Nanobody binding to a bacterial FeoA family protein

The surface that this nanobody covered on its target, a bacterial FeoA family protein, centred on a helix bearing exposed hydrophobic and charged side chains. Beside it lay a loop of glycines and prolines, a short stretch of strand and parts of neighbouring helices. All structures and binding outcomes here were computed, and none was measured.

Target sequence: MVPLAMCKEGEKVVVKGITGGRGIRTRLEGLGIVPGTVMEVLKSGPGPVVVKINGSRVALGFGEAMKIYVEEGA

Starting nanobody, numbered sequentially along its chain: EVQLVESGGGLVQPGRSLTLSCAASGFTVSDYIMGWYRQAPGKQRELVAAIIGDTPSYADSVKGRFTISRDNAKNSIYLQMNSLRPEDTALYYCAAYEDDFDDDPYWGQGTQVTVSS

The two are predicted to dock like this:
């Protein structure tokens, strides 16, 4: 289980948890990012971390991506 | 003016240790999200370690060998690198992100680490 920001491009991952306060959790939930969400890493920093969720691309800041914990193998 | 200055790189033999330093000015390191990246010749820059608040995180390739730390009195972060391997050879960069949503960090100039016999 690792932060999303540490994942490599092309990896498929499943969200296991989100750390941080209610504000960041609410924002990520609004983007469709909750435990169980399957994502494909399209771009892994140092700029934005970009993931694909159900055909849509979502750009995340580094701090957001460090607070999303995932497992490999979706 | 935000500045990050890395130091401590060098040529070392496999199995040896180095400590990298990143001195920051223009901001307080404890207020920012700080990280170390590295870039080997012909490869993309990759995240090695980061510290958010008091919580460090590491790439799997360095976990157990590298330790990130912060010294607020010196407004600096460090990367203690133990059990160095030839594959750790890279230009190491300090990065600073202003907040959770920042995707355009401030960078230092980099410090070269070469691990070779």

Initially, binder Ile33, Leu47, Ala50 and Tyr97 surrounded target Phe62, while binder Tyr37 and Trp107 rested against target Pro46. In the binder's CDR3 loop, Asp100 and Asp102 made backbone hydrogen bonds to the start of the central helix.

With Thr55Ile and Asp103Tyr, the predicted affinity for the target rose. Binder Asp103 had touched only target Pro48, whereas tyrosine also lay against Gly47, Leu60 and Gly61 and made a backbone hydrogen bond with Gly47. Binder Ile55, in CDR2, merely grazed target Tyr69. A flat ring suits a glycine-rich surface, although neither substitution was tested alone. Both were carried forward.

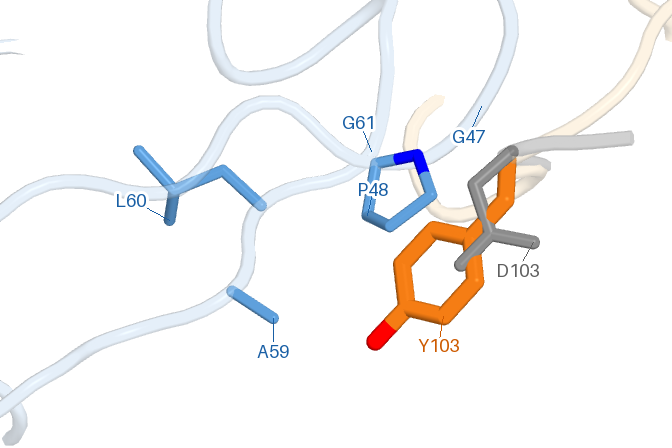
Asp103Tyr, with the old side chain gray, the new one orange, and target residues including Gly47, Pro48 and Leu60 blue. Here and below, any dashes link polar atoms that lie close in one sampled model; the text goes by what most predictions agree on, which may be fewer bonds.

Ile33Val with Tyr103Phe seemed to diminish the computed affinity. The binder's valine, in CDR1, still met target Phe62. Phenylalanine kept most of the tyrosine's packing and reached target Ala59, but lost the contact and backbone bond with Gly47, a possible source of the decline.

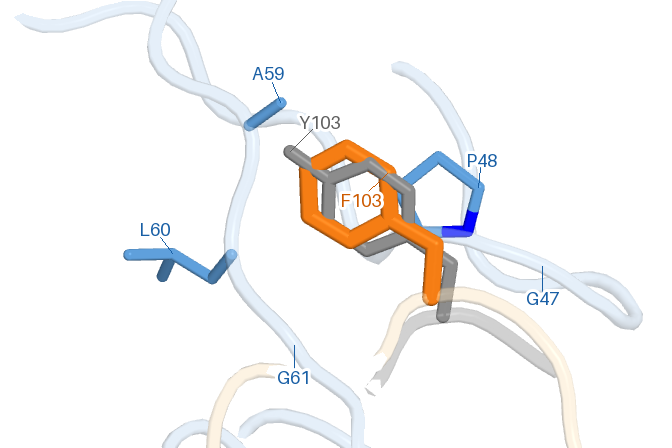
Tyr103Phe beside target Gly47, Pro48 and Ala59.

With Tyr97Phe and Phe101Asp, both in CDR3, the modelled hold on the target loosened greatly. Binder position 97 stayed against target Phe62, but Asp101 scarcely reached Arg27 and Glu64, the target residues on which the ring had rested. Lost packing and an acid near Glu64 may both have mattered.

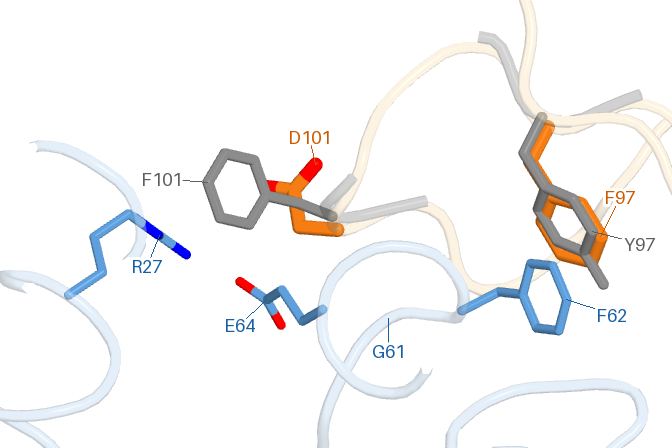
Tyr97Phe and Phe101Asp with target Arg27, Phe62 and Glu64.

Against the best design so far, Ile52Asp likely won on predicted binding. This CDR2 isoleucine had leaned on target Met66 and Lys67, and aspartate instead formed a salt bridge with Lys67. Pairing the lysine's charge was apparently worth more than the hydrophobic contact, and Asp52 was kept.

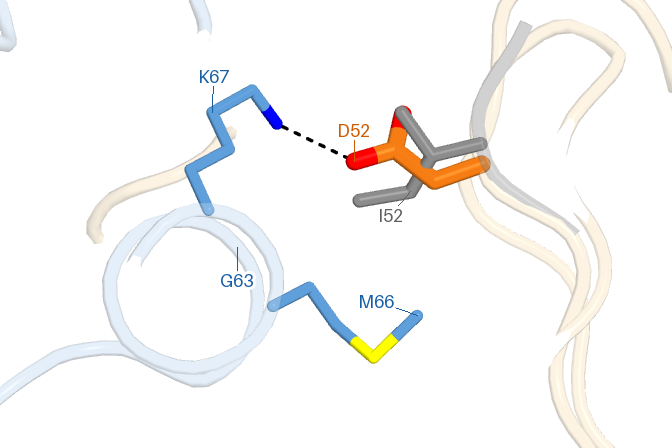
Ile52Asp beside target Met66 and Lys67.

With Asp52Phe and Phe101Gly, the predicted affinity fell sharply. Binder Phe52 touched target Lys67 but could not pair with its charge, while Gly101, lacking a side chain, gave up the packing against target Arg27 and Glu64. Either loss could have contributed.

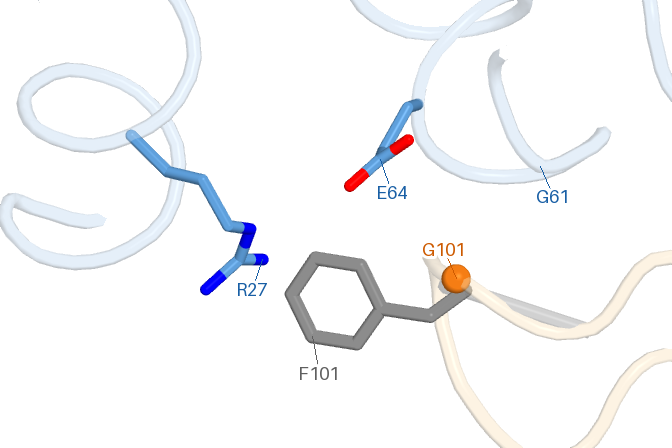
Phe101Gly with target Arg27, Gly61 and Glu64.

Tyr103Trp seemed to diminish the computed affinity greatly. The larger ring touched target Pro48 and Ala59 but lost Gly47, Leu60 and Gly61, along with the backbone bond. As a lone substitution, it suggested that this patch required a particular fit, which extra aromatic area could not supply.

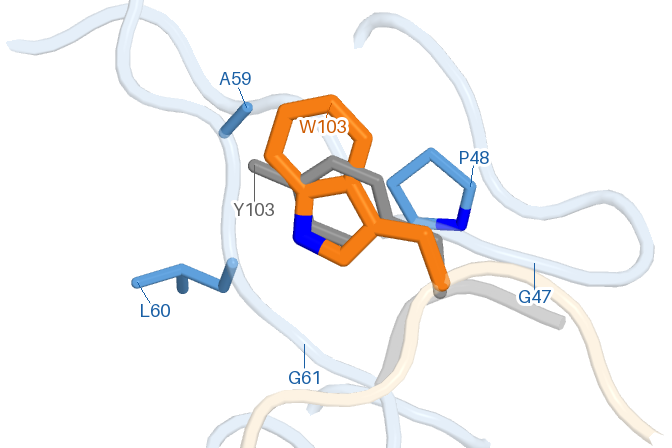
Tyr103Trp beside target Gly47, Pro48 and Ala59.

With Asp100Tyr and Tyr103Val, the binder's predicted hold became much looser. Binder position 100 kept its backbone bonds to target Gly63 and Glu64 but lost its salt bridge to Lys67. The small valine preserved the bond to target Gly47 without reaching Leu60 or Gly61. Backbone bonds alone therefore appeared insufficient.

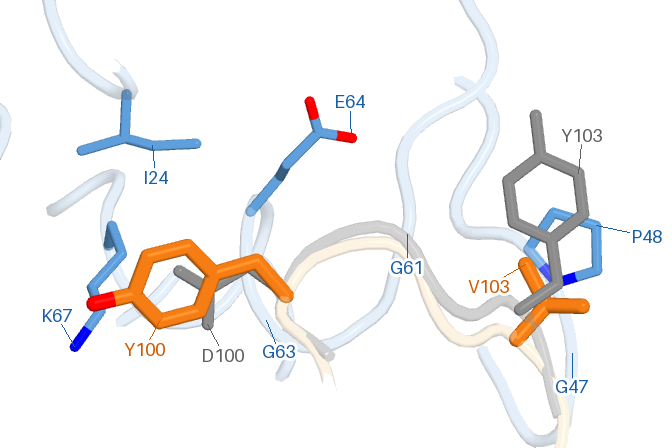
Asp100Tyr and Tyr103Val with target Gly47, Pro48 and Lys67.

Against the best design so far, Ile33Leu with Tyr103Phe likely lost heavily on computed binding. The leucine kept target Phe62 and added Met66, while phenylalanine again parted from target Gly47. Because that hydrogen bond joined backbone atoms, the tyrosine hydroxyl may have helped indirectly, by positioning the residue.

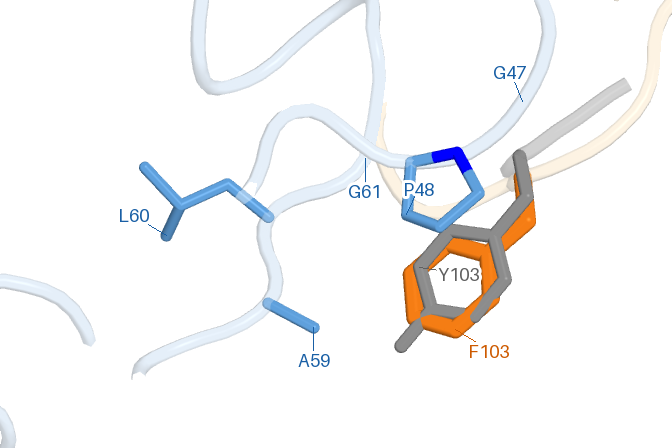
Tyr103Phe near target Gly47, Leu60 and Gly61.

With Tyr58Trp and Tyr103Pro, the modelled affinity dropped steeply. Either ring at binder position 58, in CDR2, only brushed target Met6. Proline retained the bond to target Gly47 but packed against Pro48 alone, and binder Asp102 lost its backbone bond to target Phe62. The rigid proline may have distorted CDR3.

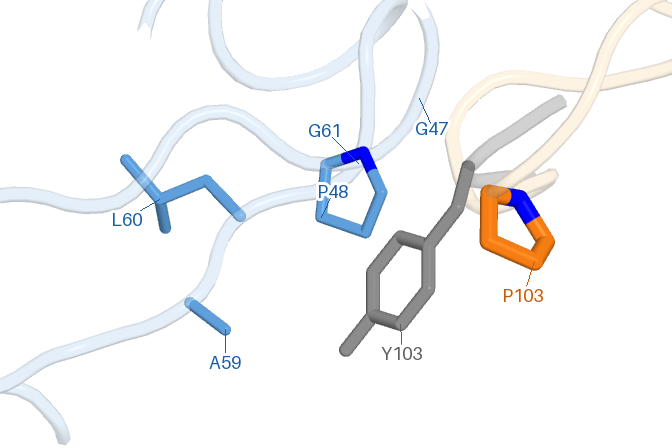
Tyr103Pro beside target Gly47 and Pro48.

Ala50Tyr appeared to reduce the predicted affinity severely. This CDR2 alanine had fitted against target Phe62 and Met66. Tyrosine kept only Phe62, and binder Arg45, Leu47 and Ser57 lost their contacts with target Pro46, Ala5 and Pro3, respectively. The bulky ring probably wedged the surfaces apart.

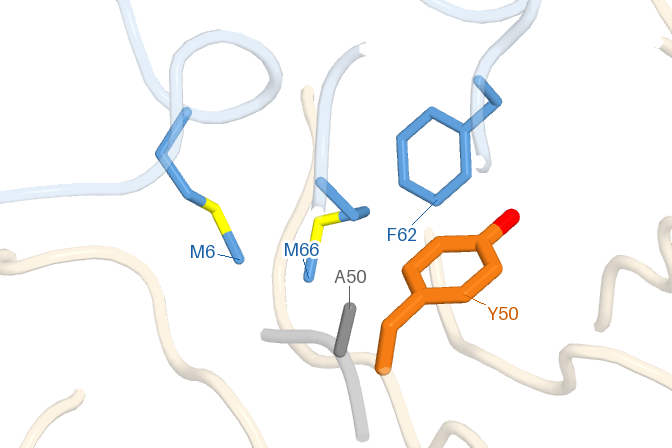
Ala50Tyr with target Met6, Phe62 and Met66.

With Asp52Gly, the computed hold on the target slackened greatly. The salt bridge to target Lys67 disappeared, and glycine made no lasting contact in its place. This lone substitution supported the inference that the charge pair mattered, although added loop flexibility could also have hurt.

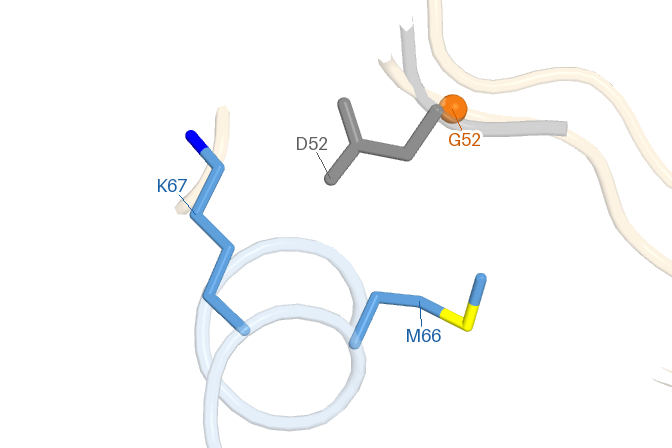
Asp52Gly near target Met66 and Lys67.

Compared with the best design so far, Ile33Gln with Phe101Tyr likely lost on predicted binding. Glutamine still touched target Phe62, and tyrosine still lay against target Arg27 and Glu64. The contacts did not explain the decline, though a polar amide may have suited Phe62 poorly.

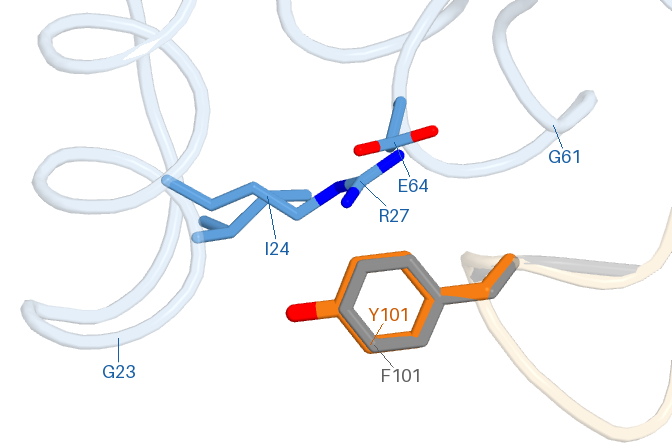
Phe101Tyr beside target Arg27 and Glu64.

With Tyr97Val and Phe101Asp, the expected affinity fell a long way. Valine maintained contact with target Phe62, but aspartate had no stable partner, and binder Tyr103 no longer packed against target Gly47. Once more, a short residue at binder position 101 accompanied a large loss.

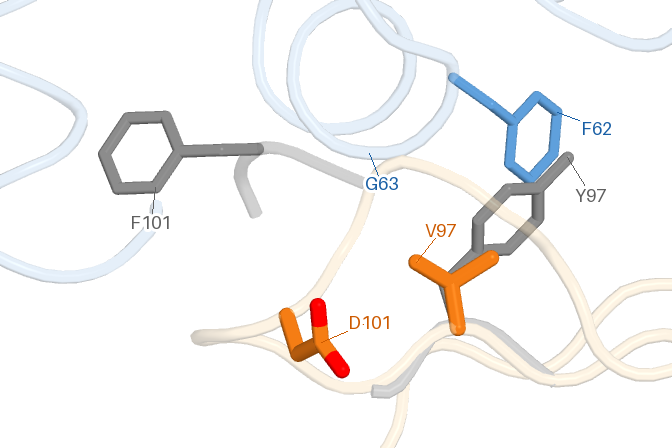
Tyr97Val and Phe101Asp with target Phe62 and Gly63, the old binder overlaid on the new pose.

Tyr58Phe with Asp102Tyr seemed to weaken the modelled affinity greatly. Binder position 58 still grazed target Met6, and position 102 kept its backbone bond to target Phe62, so the local contacts offered no explanation. Elsewhere, binder Arg45 and Ala50 parted from target Pro46 and Phe62, respectively, perhaps reflecting a shifted fit.

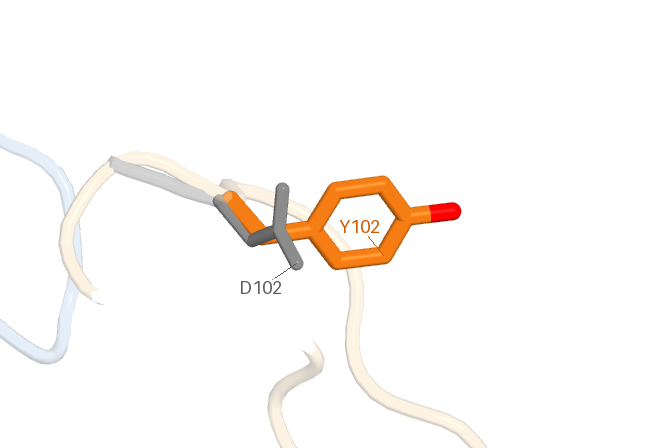
Asp102Tyr, with no target residue near enough to be drawn.

With Ser57Ala and Phe101Tyr, the predicted hold on the target tightened. The CDR2 alanine touched target Pro3 and Met6 as serine had, and tyrosine retained target Arg27 and Glu64. Alanine may have better suited its nonpolar neighbours, and tyrosine its charged ones, but the unchanged contacts could not assign the credit. This mutant became the best design so far.

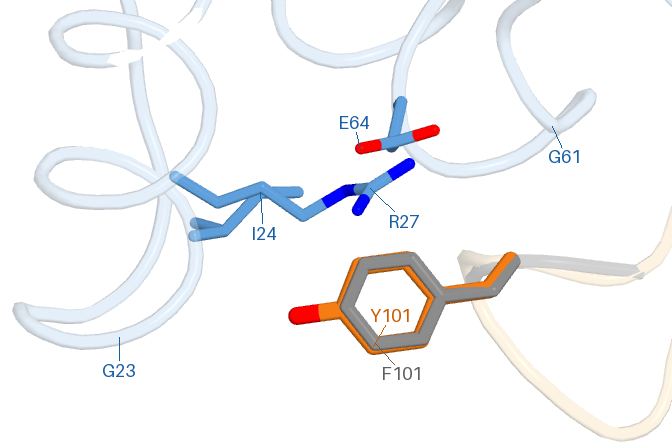
Phe101Tyr with target Ile24, Arg27 and Glu64.

Against that design, Ala57Met with Tyr103Met likely lost on computed binding. Binder Met57 added a contact with target Met66. Binder Met103 covered target Pro48, Ala59, Leu60 and Gly61 but, like phenylalanine and tryptophan, lost the backbone bond to Gly47, which may have outweighed any added packing.

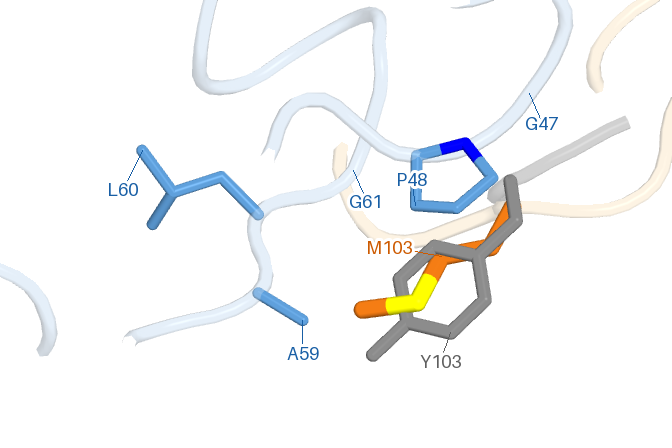
Tyr103Met beside target Gly47, Pro48 and Leu60.

With Asp52Glu, the predicted affinity fell. The salt bridge to target Lys67 survived, so charge alone did not account for the preference. The longer, more flexible glutamate may have paired with poorer geometry.

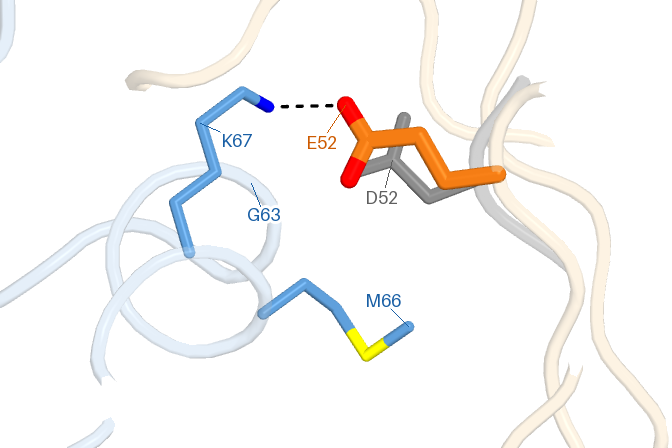
Asp52Glu beside target Met66 and Lys67.

Tyr101Arg seemed to leave the computed affinity about intact. Arginine lay against target Arg27 and Glu64 as tyrosine had, despite bringing its positive charge close to Arg27. Reach apparently mattered more here than an aromatic ring. With no clear gain, the binder kept Tyr101.

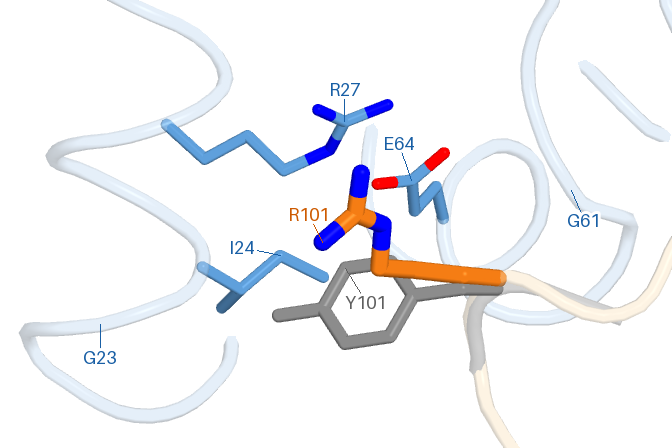
Tyr101Arg beside target Arg27 and Glu64.

The best design overall carried Ile52Asp, Thr55Ile, Ser57Ala, Phe101Tyr and Asp103Tyr, and was predicted to bind far better than the starting nanobody.

Final sequence: EVQLVESGGGLVQPGRSLTLSCAASGFTVSDYIMGWYRQAPGKQRELVAAIDGDIPAYADSVKGRFTISRDNAKNSIYLQMNSLRPEDTALYYCAAYEDDYDYDPYWGQGTQVTVSS

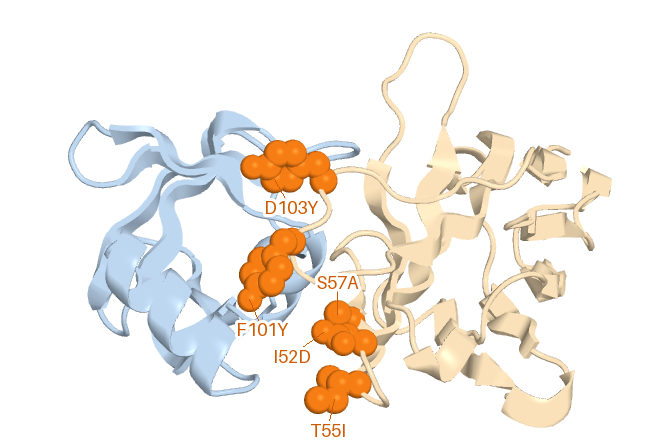
The final complex, with the target pale blue, the binder pale orange and the substituted side chains as orange spheres.

The predictions favored a binder that enclosed target Phe62 with Ile33, Leu47, Tyr97 and a small Ala50, while framework Tyr37, Arg45 and Trp107 covered target Pro46. They favored aspartates at binder positions 52 and 100 to pair with target Lys67, and a CDR3 backbone bonded to the start of the central helix. Binder position 101 did best with a side chain large enough to lie against target Arg27 and Glu64. Position 103 did best with tyrosine, the only residue tried that combined the bond to target Gly47 with packing against Leu60 and Gly61.

The changes to avoid in the binder were bulk at position 50, removal or lengthening of the acid at 52, and tryptophan at 103. Less directly, since they came paired with other substitutions, the predictions also disfavored short residues at 101, tyrosine at 100 or 102, and the other replacements tried for Tyr103.